The target was a lipocalin-like domain-containing protein from Chitinophaga, possibly a single domain of it. Its binding site combined strands and loops bearing aromatic, polar and acidic side chains.

Target sequence: MKKLLFSAAVAALFFTACKKDDDNSNKGSFTVNGKTYVTNYGYESIDASEGNGWGDIAFFSDNLTTLNSETYTGTVHYVDLGIDTLIDGATYTYLSSGDASYDKTKNFYYAEVEANMKLVNGSWVSSADEVELYSPNSGTVTVKKSGSDYTVSYNLKYDDNVTVTGSYSGTLSKE

Starting 71-residue minibinder: MKREANVHLKEELSEDGKVEYYARIVDPDEKIKPEDFVPITKEEYEELKKKFGLEGRKKWPGPTRARVLID

A model of the two together, with the target as the first chain:
């Protein structure tokens, strides 16, 4: 129920902003442990310098072109999905890249999830409320392409029944 | 004969203000968990970045990572 104390504090923060129709402000988010984190900045990295040409896409809470990773102090959230080829209409299932059945057109090989990652002058600082996940047990990623826009949905299951669900709709900038 | 491996390198700021360095180099089919990072020296950290061609990667604040071939 949104009458909770945290809802009152969050509602107080939204109080000045809730009068604004803001339905275009969020391009993406993910939910883990009952909390939702906004990730409005999408990226793709098909840089062959990562070895054998393995690719990924990522959704961040912050704009990496303006965030100075050496001086930033604050909290970031992101999802990084290991997908080699983005195919319109595809649904990818998780397989480790070492699995003999791994297929670049049907599988994703990696899904890192970070929530409440704290940075102090660019340095990662561990905290008790941080979520740090790397290797799912299972999951799906669905990709739709329309011109330069992507719509990506993901559902990931990790150890201890931790589930991450999320989406992103927008462009993917290359890094 | 070389084999594929997942490499993760990270640095963290400890509570006493020191930068600590960690690495993880594992087979591709092993799960990666936060506790699997092993502390290493700064010199080892820089050596691994050089060995695997990971210098200059600053695309995101998380760990430096790649799939690489190792002996």
């Amino acid at each position: 129920m949104k009458k909770l104390l945290f809802s009152a504090a969050v509602a107080a923060l939204f109080f000045t902003a809730c009068k604004k129709d803001d339905d275009n402000s969020n391009k993406g988010s993910f939910t883990v442990n009952g909390k939702t984190y906004v990730t409005n900045y999408g990226y793709e990295s098909i840089d062959a310098s990562e070895g054998n040409g393995w690719g990924d896409i990522a959704f961040f809470s912050d704009n990496l072109t303006t965030l100075n990773s050496e001086t930033y102090t604050g909290t970031v959230h992101y999802v990084d999905l290991g997908i080699d080829t983005l195919i319109d209409g595809a649904t990818y299932t998780y397989l480790s890249s070492g699995d003999a059945s791994y297929d670049k057109t049907k599988n994703f090989y990696y899904a890192e999830v970070e929530a409440n990652m704290k940075l102090v002058n660019g340095s990662w600082v561990s905290s008790a409320d941080e979520v740090e996940l790397y290797s799912p047990n299972s999951g799906t990623v669905t990709v739709k392409k329309s011109g330069s826009d992507y719509t990506v949905s993901y559902n990931l299951k990790y150890d201890d029944n931790v589930t991450v669900t999320g989406s992103y709709s927008g462009t993917l900038s290359k890094e | 004969m070389k084999r594929e491996a997942n490499v993760h390198l990270k640095e963290e700021l400890s509570e006493d203000g020191k930068v600590e360095y960690y690495a993880r180099i594992v087979d591709p089919d092993e799960k990666i968990k936060p506790e699997d990072f092993v502390p290493i020296t700064k010199e080892e950290y820089e050596e691994l970045k050089k060995k695997f061609g990971l210098e200059g990667r600053k695309k995101w604040p998380g760990p430096t990572r790649a799939r690489v071939l190792i002996d």

All structures and effects reported here came from computer prediction, and none was measured. Each variant was built on and compared with the incumbent, the best design up to that point.

The first variant combined L to Q at position 13, G to H at position 53 and R to I at position 67, and was predicted to weaken binding. Binder L13 had paired its backbone with target W124, and binder R67 had rested against target W54. The variant could not be placed reliably, leaving the cause unresolved.

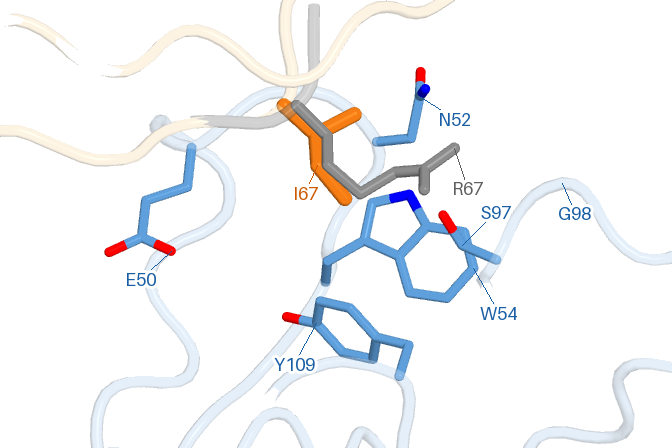
R to I at position 67, overlaid on the earlier pose near target W54 and Y109, with the old side chain gray, the new one orange and target residues blue. Dashes in these pictures mark polar contacts in a single prediction; some don't hold up in repeat predictions, and the text doesn't count them.

With F to V at position 37, W to L at position 60 and R to F at position 67, the model found binding far less likely. The original side chains had met target Y134, F60 and W54, respectively. Lost aromatic surface at the first two positions may have mattered, although the new pose was uncertain.

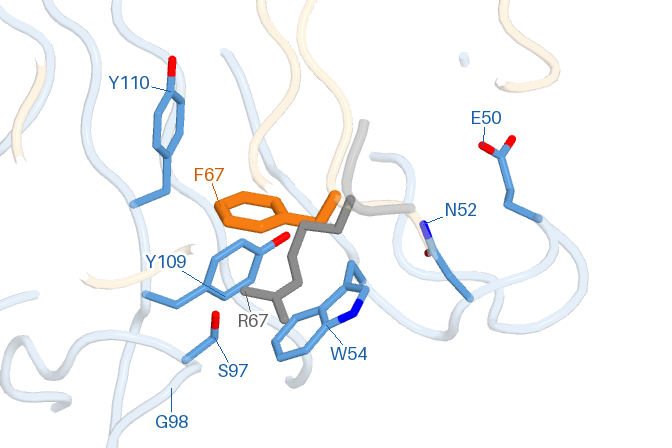
R to F at position 67, near target W54, Y109 and Y110.

Replacing P to E at position 28, I to V at position 32 and R to L at position 65 gave a predicted loss. Again no dependable pose emerged. Binder R65 had formed salt bridges with target D56 and D80, which leucine cannot do.

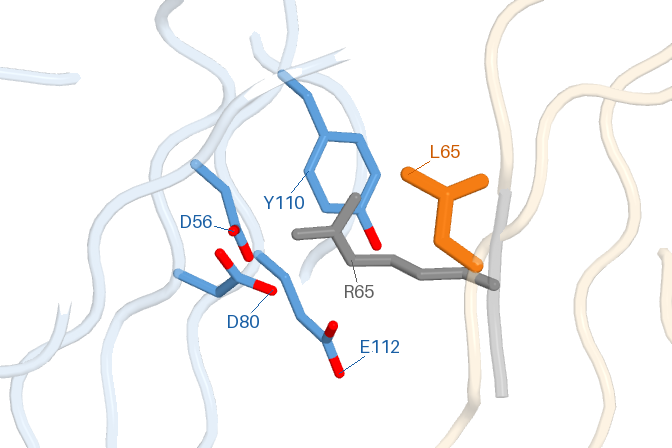
R to L at position 65, near target D56, D80 and Y110.

E to K at position 12, in the binder's first strand, was predicted to strengthen binding. Lysine kept the contact with target W124 and exchanged a hydrogen bond to S126 for salt bridges with E130 and E132. The charge reversal probably suited this acidic patch, and the variant became the incumbent.

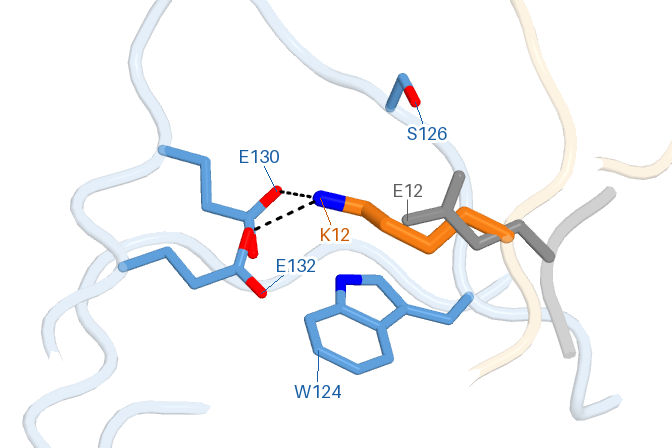
E to K at position 12, near target W124, S126, E130 and E132.

N to W at position 6, H to F at position 8 and Y to F at position 45 together produced a large predicted gain and were carried forward. Where asparagine had only grazed target S97, tryptophan hydrogen-bonded to it and lay against W54 and Y109. Binder F8 retained the contact with target Y110, while helical position 45 stayed outside the interface. Added aromatic contact was a plausible cause, but the pose also shifted and binder K12 lost its salt bridges.

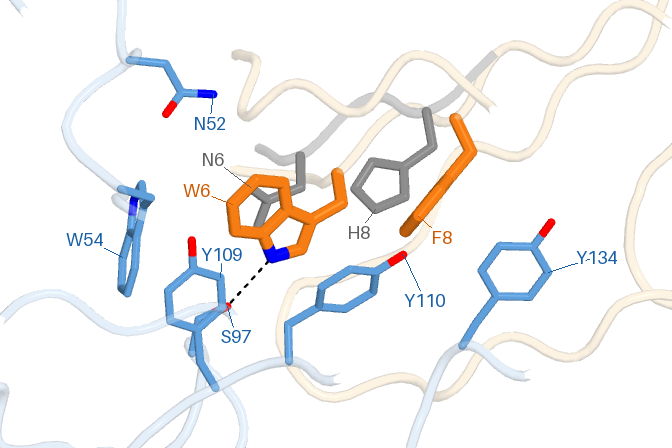
N to W at position 6 and H to F at position 8, near target W54, S97, Y109 and Y110.

The next variant, E to R at position 11, G to D at position 62 and P to S at position 63, was computed to be strongly unfavorable. Binder R11 gained a salt bridge with target E70, but binder D62 brought a negative charge near that same residue. Serine kept only target W124 of the proline's partners, losing E112 and Y134. Repulsion and poorer packing may have outweighed the gains.

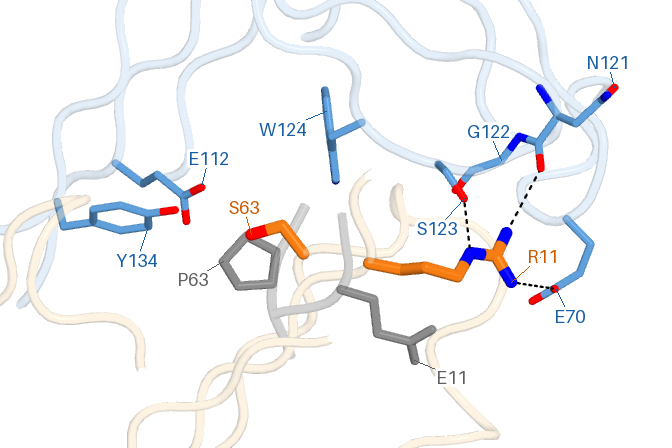
E to R at position 11 and P to S at position 63, near target E70, E112, W124 and Y134.

D to A at position 29 was predicted to be harmful. Both side chains touched target G98, so the local contact did not explain the result. The effect may have been indirect, since binder W6 lost target W54, and binder W6 and P28 both lost hydrogen bonds to target S97.

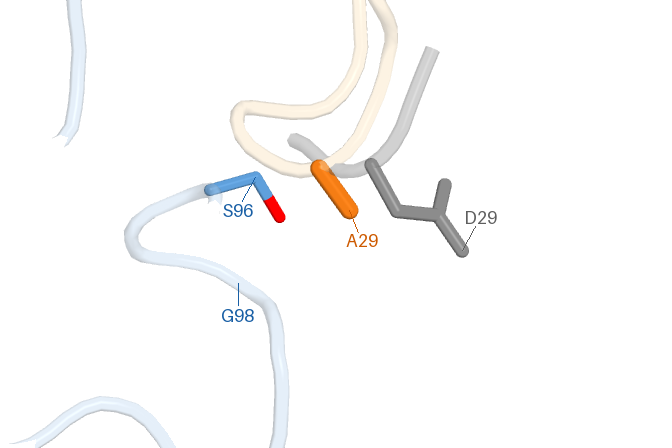
D to A at position 29, near target S96 and G98.

Combining V to I at position 19, V to A at position 26 and W to R at position 60 made binding more likely, by the model, and gave a new incumbent. The first two, in the second strand, had little or no target contact. At loop position 60, tryptophan had lain among target L67, Y72 and L119, whereas arginine met F60 and formed salt bridges with D56, D80 and E175. This charge pairing was the likeliest contributor, though it was not tested alone.

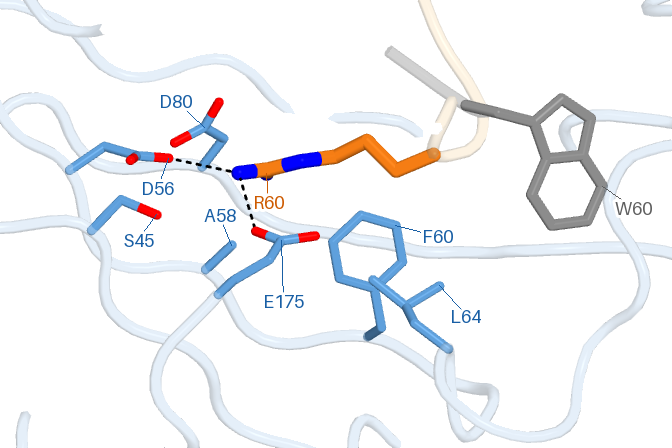
W to R at position 60, near target D56, F60, D80 and E175.

A large predicted loss followed D to I at position 29, P to G at position 61 and G to A at position 62. Binder I29 touched target G98 and D99, and binder A62 reached target Y78. However, the proline had nestled among target F60, L64, V76 and L119, a hydrophobic patch that glycine presumably could not fill.

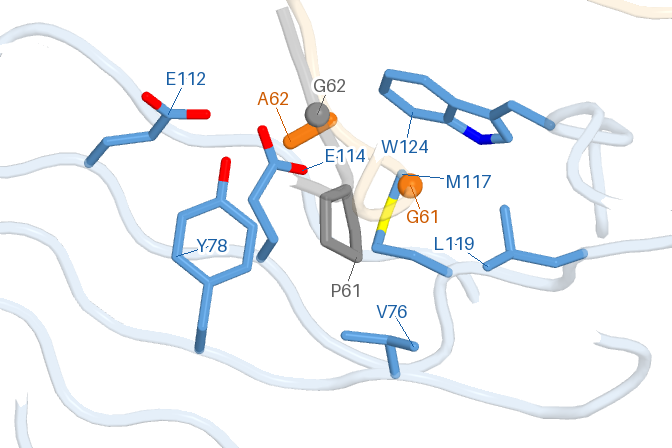
P to G at position 61 and G to A at position 62, near target V76, Y78, M117 and L119.

W to N at position 6, F to Y at position 8 and K to F at position 10 were jointly predicted to weaken binding. Binder Y8 and F10 preserved contacts with target Y110 and W124, but position 10 lost its salt bridge with target E132. Asparagine left position 6 without a steady partner, consistent with a role for the tryptophan.

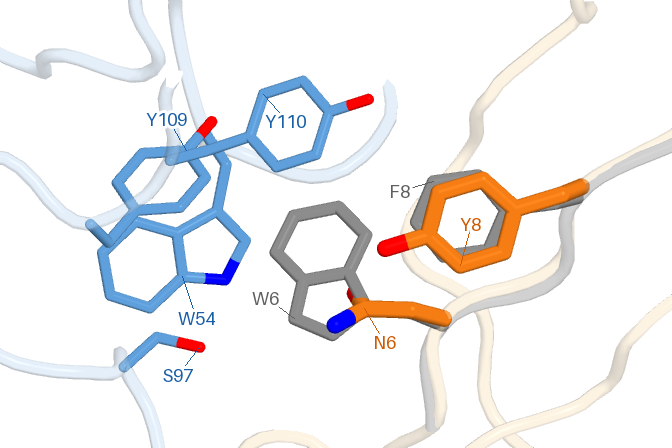
W to N at position 6 and F to Y at position 8, near target W54, S97, Y109 and Y110.

On its own, G to M at position 62 was computed to be unfavorable. Methionine added contacts with target Y78 and D80, but binder R60 lost its bridge to target D80 and binder P63 lost target E112. A side chain here appeared to disturb its neighbors in the loop.

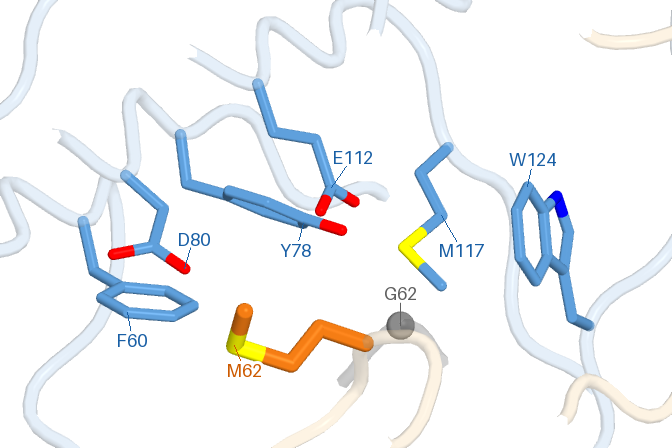
G to M at position 62, near target Y78, D80 and E112.

D to H at position 29, E to Y at position 30 and R to M at position 65 were predicted to be very harmful. The pose shifted, with binder H29 making only marginal contacts and the binder Y30 backbone hydrogen-bonding to target S96. Methionine gave up the arginine's links to target D56, D80, Y109 and Y110, again suggesting a need for positive charge at position 65.

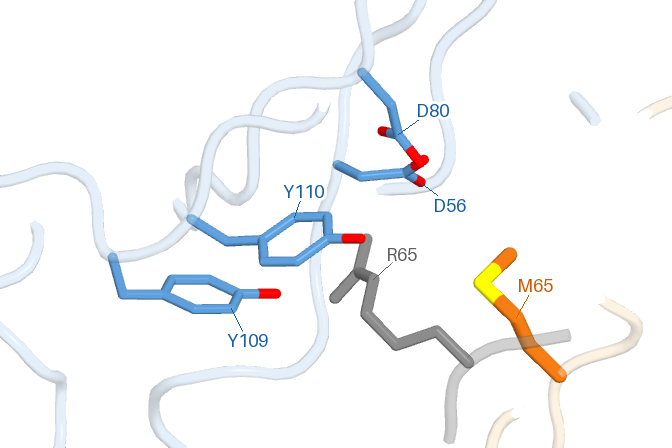
R to M at position 65, near target D56, D80, Y109 and Y110.

R to K at position 57 left predicted binding about unchanged, and the incumbent was retained. Arginine had formed a salt bridge and a hydrogen bond with target E50, while lysine only brushed target N68 and E70. The E50 contacts therefore seemed dispensable.

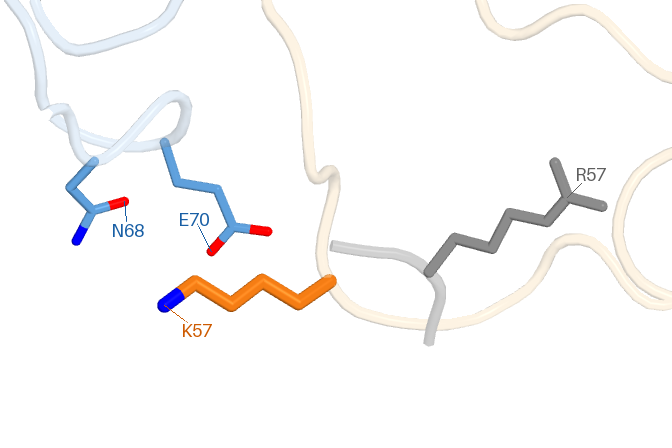
R to K at position 57, near target N68 and E70, with the old binder overlaid on the new pose.

The variant with E to V at position 4, D to P at position 29 and R to N at position 60 was much less likely to bind, by the model. Positions 4 and 29 touched the target only lightly, before and after. Neutral asparagine still met target F60 but lost the bridges to D56, D80 and E175, a probable part of the cost.

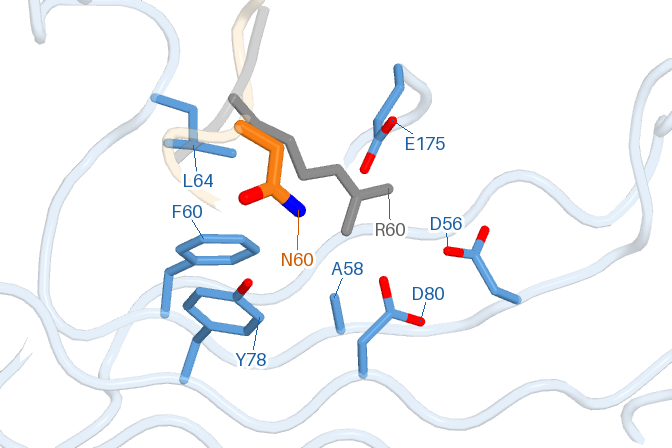
R to N at position 60, near target D56, F60, D80 and E175.

F to R at position 8, K to R at position 12 and R to P at position 60 were predicted to weaken binding greatly. Binder R8 traded target Y110 for salt bridges with E112 and E114, and binder R12 bridged target E130 and E132. Proline touched target F60 and W124 without pairing with any acid. The new salt bridges apparently did not compensate for the lost contacts.

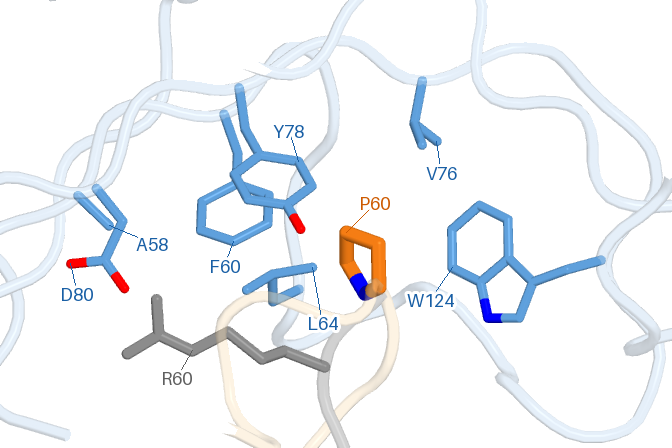
R to P at position 60, near target F60, D80 and W124.

The best design overall, predicted to bind far better than the start through a confidently modelled interface, carried W6, F8, K12, I19, A26, F45 and R60.

Final sequence: MKREAWVFLKEKLSEDGKIEYYARIADPDEKIKPEDFVPITKEEFEELKKKFGLEGRKKRPGPTRARVLID

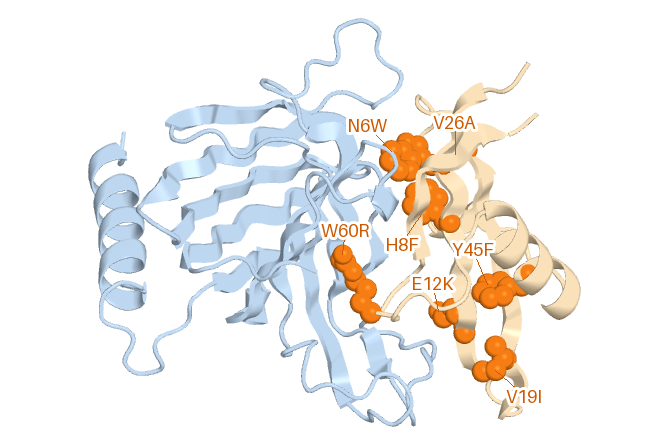
The final complex, with the target pale blue, the binder pale orange and side chains differing from the start as orange spheres.

The predictions favored aromatic residues at binder positions 6 and 8, facing target W54, Y109 and Y110, and lysines at 10 and 12, beside target W124 and its acidic neighbors. Binder L13 supplied backbone pairing with target W124, and binder F37 and R67 covered target Y134 and W54. Arginines at binder positions 60 and 65 matched the acidic cluster around target D56 and D80, while prolines at 61 and 63 provided hydrophobic contact.

The predictions disfavored neutral replacements for those two arginines, any tested side chain at position 62, and every tested replacement of binder D29. Much of this evidence came from combined replacements, and only the preferences at positions 12, 29 and 62 had support from single ones.